User: The target is AmmeMemoRadiSam system protein B from Thermococci, possibly just one domain of it, and the binder is a nanobody.

Target: MVIASTDMMHYGYAYGYMPFRARGDDLLGRIREWDFRVIQKILEFDYKGMFDEIRKMDHTMCGPGGVATAIVFSRLSGAVEAEVLHYTTSFEVSRSTDAIVGYVSIVMRKA

Starting nanobody: QVQLQESGGGLVQAGGSLRLSCAASGNIRSLNNMGWYRQAPGKEREFVAAIFSIGFTLYADSVKGRFTISRDNAKNTVYLQMNSLKPEDTAVYYCASGGTRYWGQGTQVTVSS

Co-folded model of the target and the binder:
Amino acid sequence: MVIASTDMMHYGYAYGYMPFRARGDDLLGRIREWDFRVIQKILEFDYKGMFDEIRKMDHTMCGPGGVATAIVFSRLSGAVEAEVLHYTTSFEVSRSTDAIVGYVSIVMRKA
Amino acid sequence: QVQLQESGGGLVQAGGSLRLSCAASGNIRSLNNMGWYRQAPGKEREFVAAIFSIGFTLYADSVKGRFTISRDNAKNTVYLQMNSLKPEDTAVYYCASGGTRYWGQGTQVTVSS
């Protein structure tokens, strides 16, 4: 069993990364959707597709190389299933839209 | 073990609708995230939609606003409501669970213009 936790998108003026604009709950929904495009590739154990998505989106995910390593290690260790355990954003604590970071925890396990 | 059975495919005119079903049985943990993929002749299998146990849904850009994925936990069934169908949506549609560990046999959707 491998658990990968990572910072996803770094959105906002403070990070110089605003690929879209939206208000209120719609903004958080757009950020989550942006992150889940990358997360879906991780759940497929498709680290090459993960890098392709990151490049296409100019995504600001932290440490994609480390996540790719976790994918390869988990597969070599017999993992065949993956699941999102938790997803949240810094907005839940900071209530700031100037700097929003997505966070994900993913488990990769044998069946 | 997980078993997935798709149904609801068929022939439909452009602009029409279809509802696909994926009946699932087996290990409950492997059913936490489920999705739909499709493969058109001569093309690679592509992601269509996913539904997650955390209550979130995700759609490919090409189907967003037209397709809706939903789940009936009591029946262990995932649905794909496909509206405003286009000829480009013609493909074999596959249900998947446990990431991409388990696949159904696929159901053909053909959209005629």

Where is the site?

Reply: It spans a target helix carrying R32, E33, F36, R37, Q40, L43 and E44, and nearby strands including V80 to L85 and R109. Numbering is sequential along each chain, not an antibody scheme. All structures and binding effects here are computed, not measured. Each design modifies the template, the best binder so far.

User: Binder S30 hydrogen-bonds to target E81, and binder F52 rests against target F36 and L43. Does S30R with F52N improve binding, or is it a liability?

Reply: Neither; it's predicted to be neutral, so the template stays. R30 only grazes target E81. N52 keeps target F36, while binder N33 takes over target L43, perhaps compensating for the lost ring.

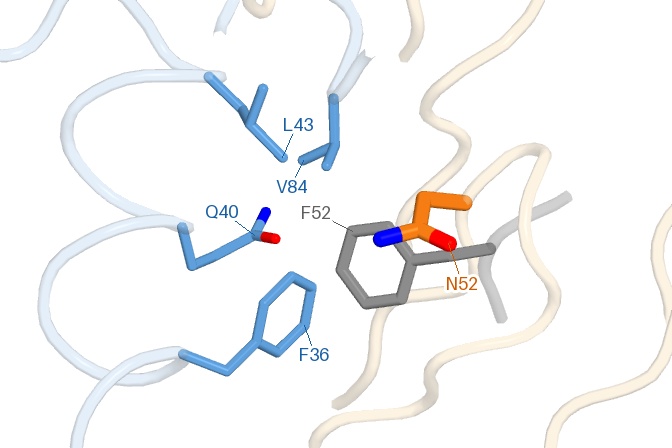
F52N near target F36 and L43, with the old side chain gray, the new one orange and target residues blue. Throughout, dashed lines are the polar contacts of just the one model drawn; a bond that most other predictions lack is treated as absent in the text.

User: In CDR3, G98 skims target V80 to A82, and R101 lies against target V80 and E81. Do G98F and R101F do anything to binding at all?

Reply: Not really; the prediction is neutral, and neither is kept. F98 reaches target L43 and E44, and F101 meets target R75. Lost hydrogen bonds to target R109 and E81 may offset that packing.

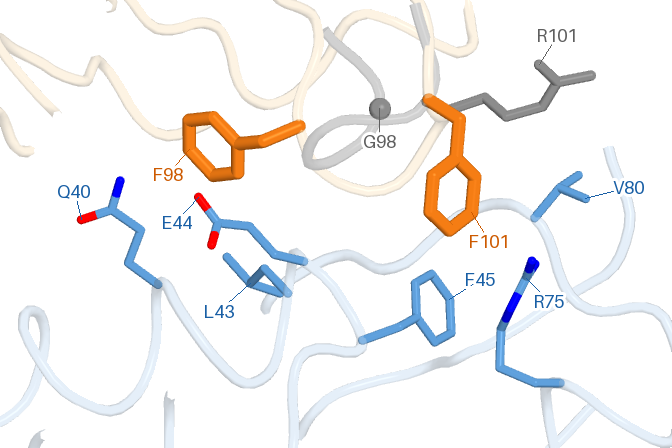
G98F and R101F near target L43, E44 and R75, with the old binder laid onto the new pose.

User: Binder R29 makes a backbone hydrogen bond with target R109, and framework-adjacent L58 contacts target F36, R37 and Q40. If the binder carried R29W and L58F, would binding get stronger?

Reply: No, it's predicted to weaken instead. No reliable bound arrangement emerges, so contacts cannot show which replacement is responsible.

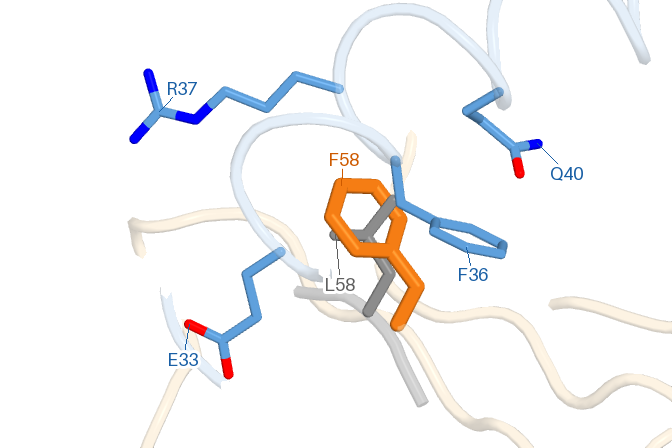
L58F near target F36, R37 and Q40.

User: Take S30E, L58Y, G98Y and T100S. Originally, S30 bonds to target E81, L58 sits on the helix, G98 skims the strand and T100 contacts target E44. Claim: this design and the template bind about equally. True or false?

Reply: False; predicted binding is far worse, with no dependable placement. Glutamate might repel target E81, and tyrosine might crowd the helix, but neither is tested alone.

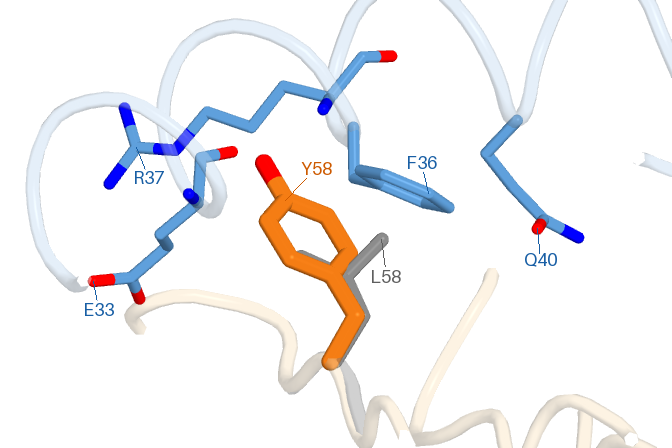
L58Y near target F36, R37 and Q40, laid onto the earlier pose.

User: Binder R29 bonds to target R109, and F52 covers target F36 and L43. Do R29Y and F52L leave binding unchanged?

Reply: No, predicted binding goes down, and the binder's position is uncertain. Leucine may fit that patch poorly, but size alone cannot explain it, since asparagine was tolerated alongside S30R.

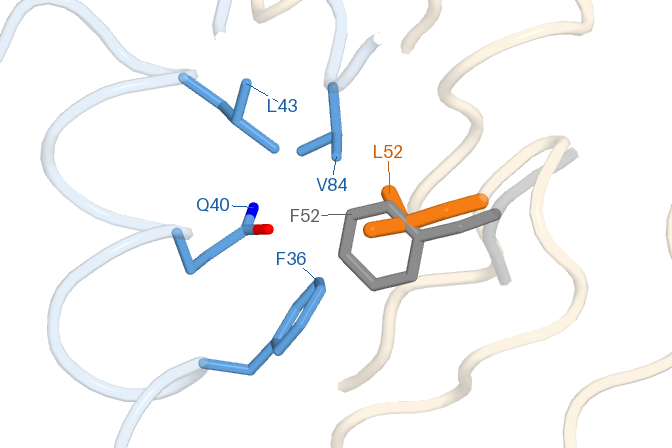
F52L near target F36 and L43.

User: Consider R29K, A50L, F52Y and F56Y. Binder R29 meets target R109, A50 brushes target Q40, F52 covers target F36 and L43, and F56 contacts target R32 and F36. Improvement or liability?

Reply: A large predicted liability, with no trustworthy complex. Three replacements are chemically conservative. A50L adds bulk near the helix and could crowd it, though that is a guess.

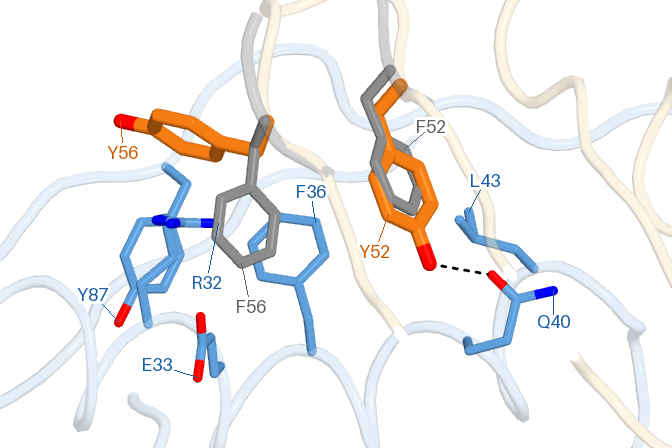
F56Y and F52Y near target R32, F36 and Q40.

User: Binder F56 leans on target R32 and F36, while G99 lightly touches target L43 and A82. Do F56L and G99E affect binding at all?

Reply: Yes, they greatly weaken predicted binding, leaving no settled pose. Glutamate may be unwelcome beside those nonpolar target residues, and removing glycine may restrict the loop. F56L could also contribute.

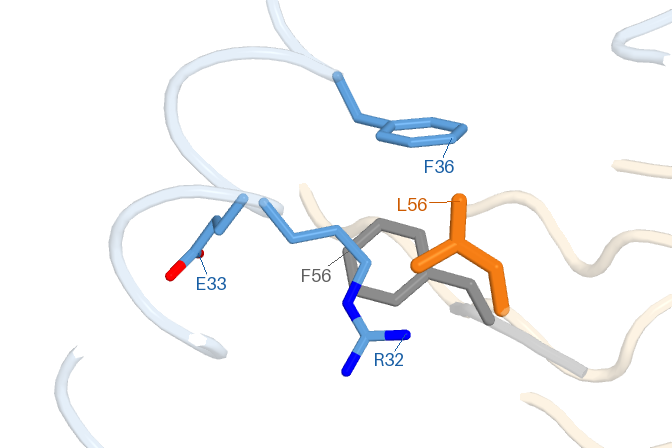
F56L near target R32, E33 and F36, laid onto the earlier pose.

User: Binder I54 contacts target F36 and V84, and Y102 grazes target E81 and A111. Would I54F with Y102K strengthen binding?

Reply: No, it's expected to weaken. F54 keeps only target F36, and K102 finds no steady partner. Hydrogen bonds to target R109 and E81 also disappear, suggesting a looser hold on the strands. The starting design remains the template.

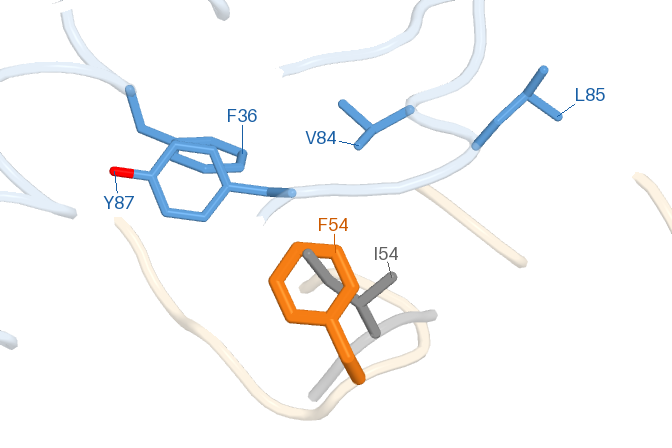
I54F near target F36 and V84.

User: Now pair F52Y with I54F. Both original residues touch target F36, with F52 also on target L43 and I54 on target V84. Claim: binding stays about equal. True or false?

Reply: False; the design is predicted to bind better and becomes the template. Both rings preserve that packing, and Y52 adds a hydrogen bond to target Q40. This plausibly outweighs losing the bond to target R109 and binder D61's salt bridge with target R37. Both replacements appeared in weaker designs, so their companions matter.

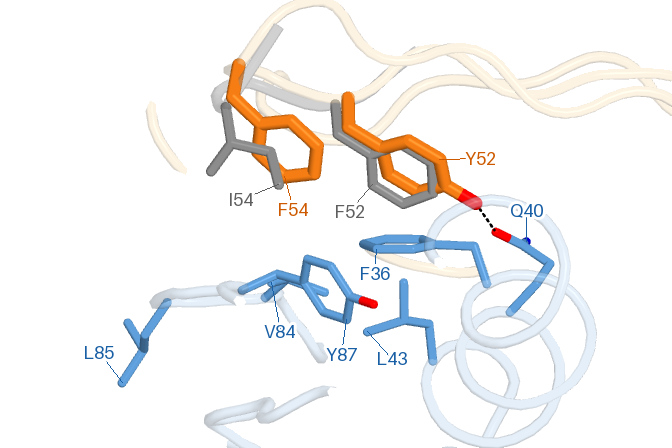
F52Y and I54F near target F36, Q40, L43 and V84.

User: Binder L58 rests on target F36, R37 and Q40, and R101 on target V80 and E81. Do L58W and R101W leave binding unchanged?

Reply: No, predicted binding falls sharply, with no credible pose. Every aromatic tried at binder position 58 accompanies a loss, hinting at limited room, although none comes alone.

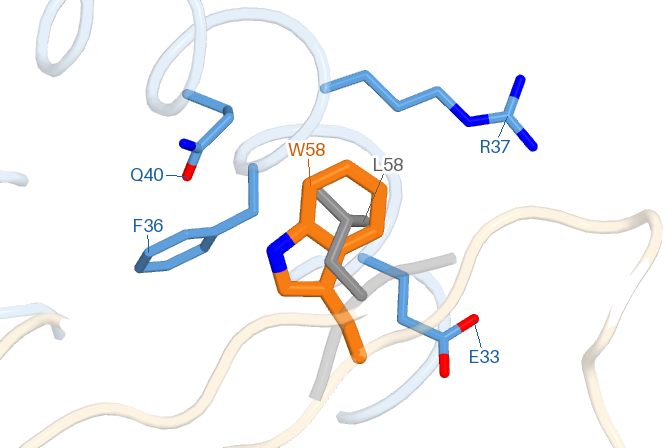
L58W near target F36, R37 and Q40.

User: What about N32D, F56D, T100I and Y102F? In this template, binder N32 and Y102 hydrogen-bond to target E83 and E81, respectively. F56 contacts target R32, E33 and F36, and T100 target E44. Improvement or liability?

Reply: A predicted liability. D56 gains a salt bridge with target R32, and I100 keeps target E44. However, D32 puts negative charge beside target E83, and F102 lacks the hydroxyl that bonded to target E81. Those costs probably dominate.

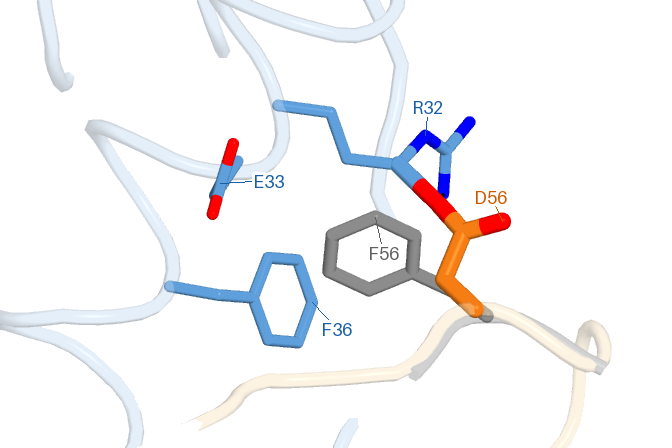
F56D near target R32, E33 and F36.

User: Binder N33 brushes target L43, A82 and E83. Y52 covers target F36 and L43 and bonds to target Q40. Do N33L and Y52L do anything to binding?

Reply: Yes, they weaken it greatly in the prediction, and no convincing pose remains. Leucine cannot supply tyrosine's hydrogen bond, which may be part of the reason.

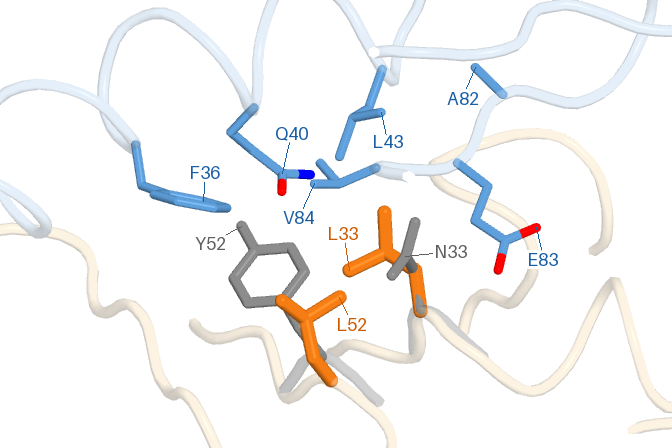
Y52L and N33L near target F36, Q40 and L43, laid onto the earlier pose.

User: Binder N33 has only those light contacts, while R101 lies on target V80 and E81. With N33Y and R101H, would binding get stronger?

Reply: Yes, it's predicted to get stronger, and both enter the template. Y33 packs against target Q40 and L43 and hydrogen-bonds to Q40, while H101 retains arginine's partners. The new contacts point to tyrosine, though the pair isn't separated.

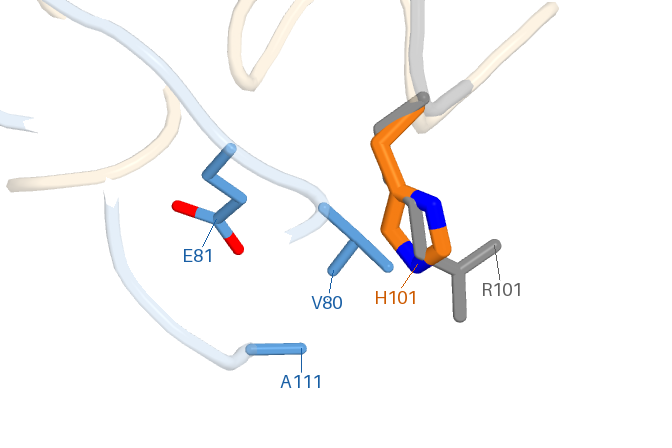
R101H near target V80, E81 and A111.

User: Take N32R, S53G, F54I and F56Q. Binder N32 bonds to target E83, S53 skims target E83 and V84, F54 contacts target F36 and V84, and F56 target R32, E33 and F36. Claim: binding stays about equal. True or false?

Reply: False; predicted binding is better, and this becomes the template, restoring the original I54. Binder R32 forms a salt bridge with target E83. G53 has no steady contact, I54 and Q56 keep only target F36, and Y52 gains target V84. Charge pairing may help, but the credit could be shared.

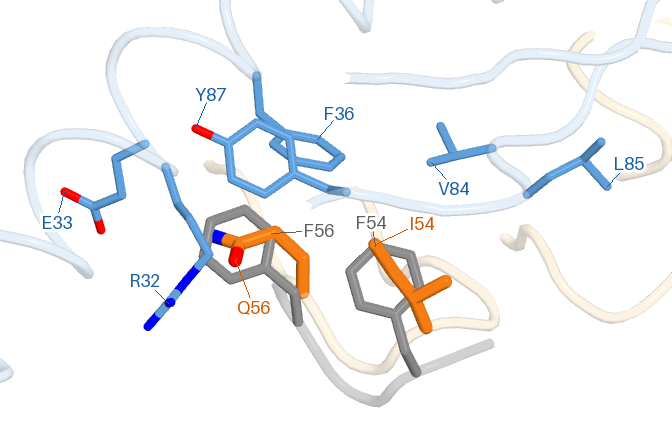
F56Q and F54I near target R32, F36 and V84.

User: Binder Y33 bonds to target Q40 and packs against it and L43, while A50 brushes target Q40. Do Y33L and A50T leave binding unchanged?

Reply: No, predicted binding drops steeply, and the binder adopts a different pose. L33 meets target Y17, and T50 hydrogen-bonds to the backbone of target G16. Losing tyrosine or enlarging alanine may disrupt the fit around target Q40.

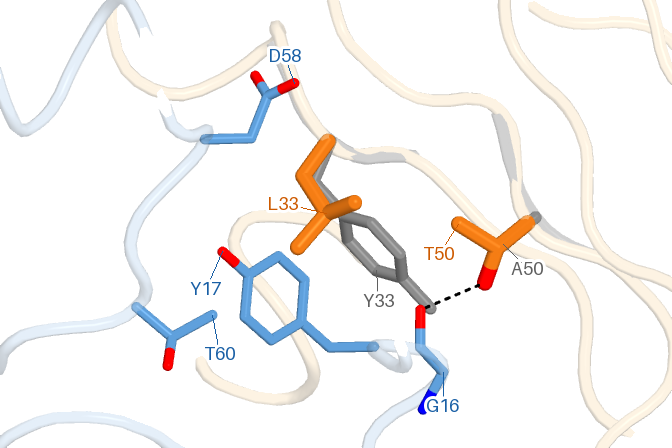
Y33L and A50T near target G16 and Y17, with the old binder laid onto the new pose.

User: Binder R32 pairs with target E83, and T57 has no stable target contact. Does R32N with T57I improve binding, or is it a liability?

Reply: Neither; it's predicted to be neutral, so the template stands. I57 stays out of contact. N32 hydrogen-bonds to target E83, and binder R29 takes over the salt bridge, which may explain why arginine is dispensable at 32.

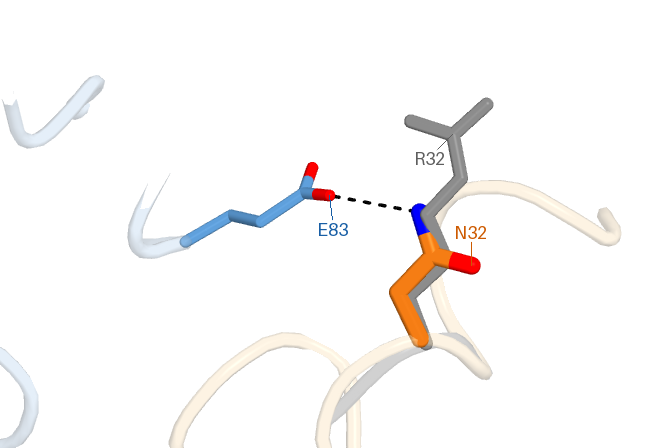
R32N near target E83.

User: Which design is best overall?

Reply: The one carrying N32R, N33Y, F52Y, S53G, F56Q and R101H. It has a confidently modelled interface and far better predicted binding than the start.

Final nanobody: QVQLQESGGGLVQAGGSLRLSCAASGNIRSLRYMGWYRQAPGKEREFVAAIYGIGQTLYADSVKGRFTISRDNAKNTVYLQMNSLKPEDTAVYYCASGGTHYWGQGTQVTVSS

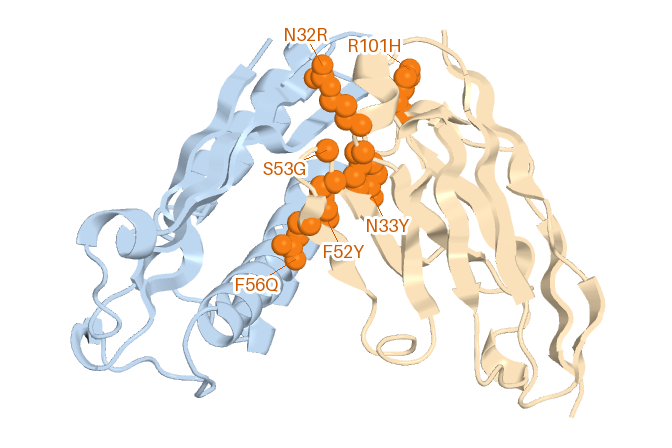
The final complex, with the target pale blue, the binder pale orange and side chains that differ from the start as orange spheres.

User: What does this target want from a binder?

Reply: The predictions favor tyrosines at binder 33 and 52, which can cover target L43 while hydrogen-bonding to target Q40. Framework Y37 and F47 support that helix contact. Binder Y52, I54, Q56 and L58 surround target F36, and neither 54 nor 56 needs a ring.

On the acidic strand, they favor hydrogen-bond donors or positive charge: binder S30 and Y102 for target E81, and arginine or asparagine at binder 32 for target E83. Binder K64 pairs with target E33.

They disfavor acids at binder 30, 32 or 99, aromatics at 58, leucine at 33 or 52, larger residues at 50, and replacing R29 or Y102. Each warning comes from combined replacements, so it applies less certainly to any one alone.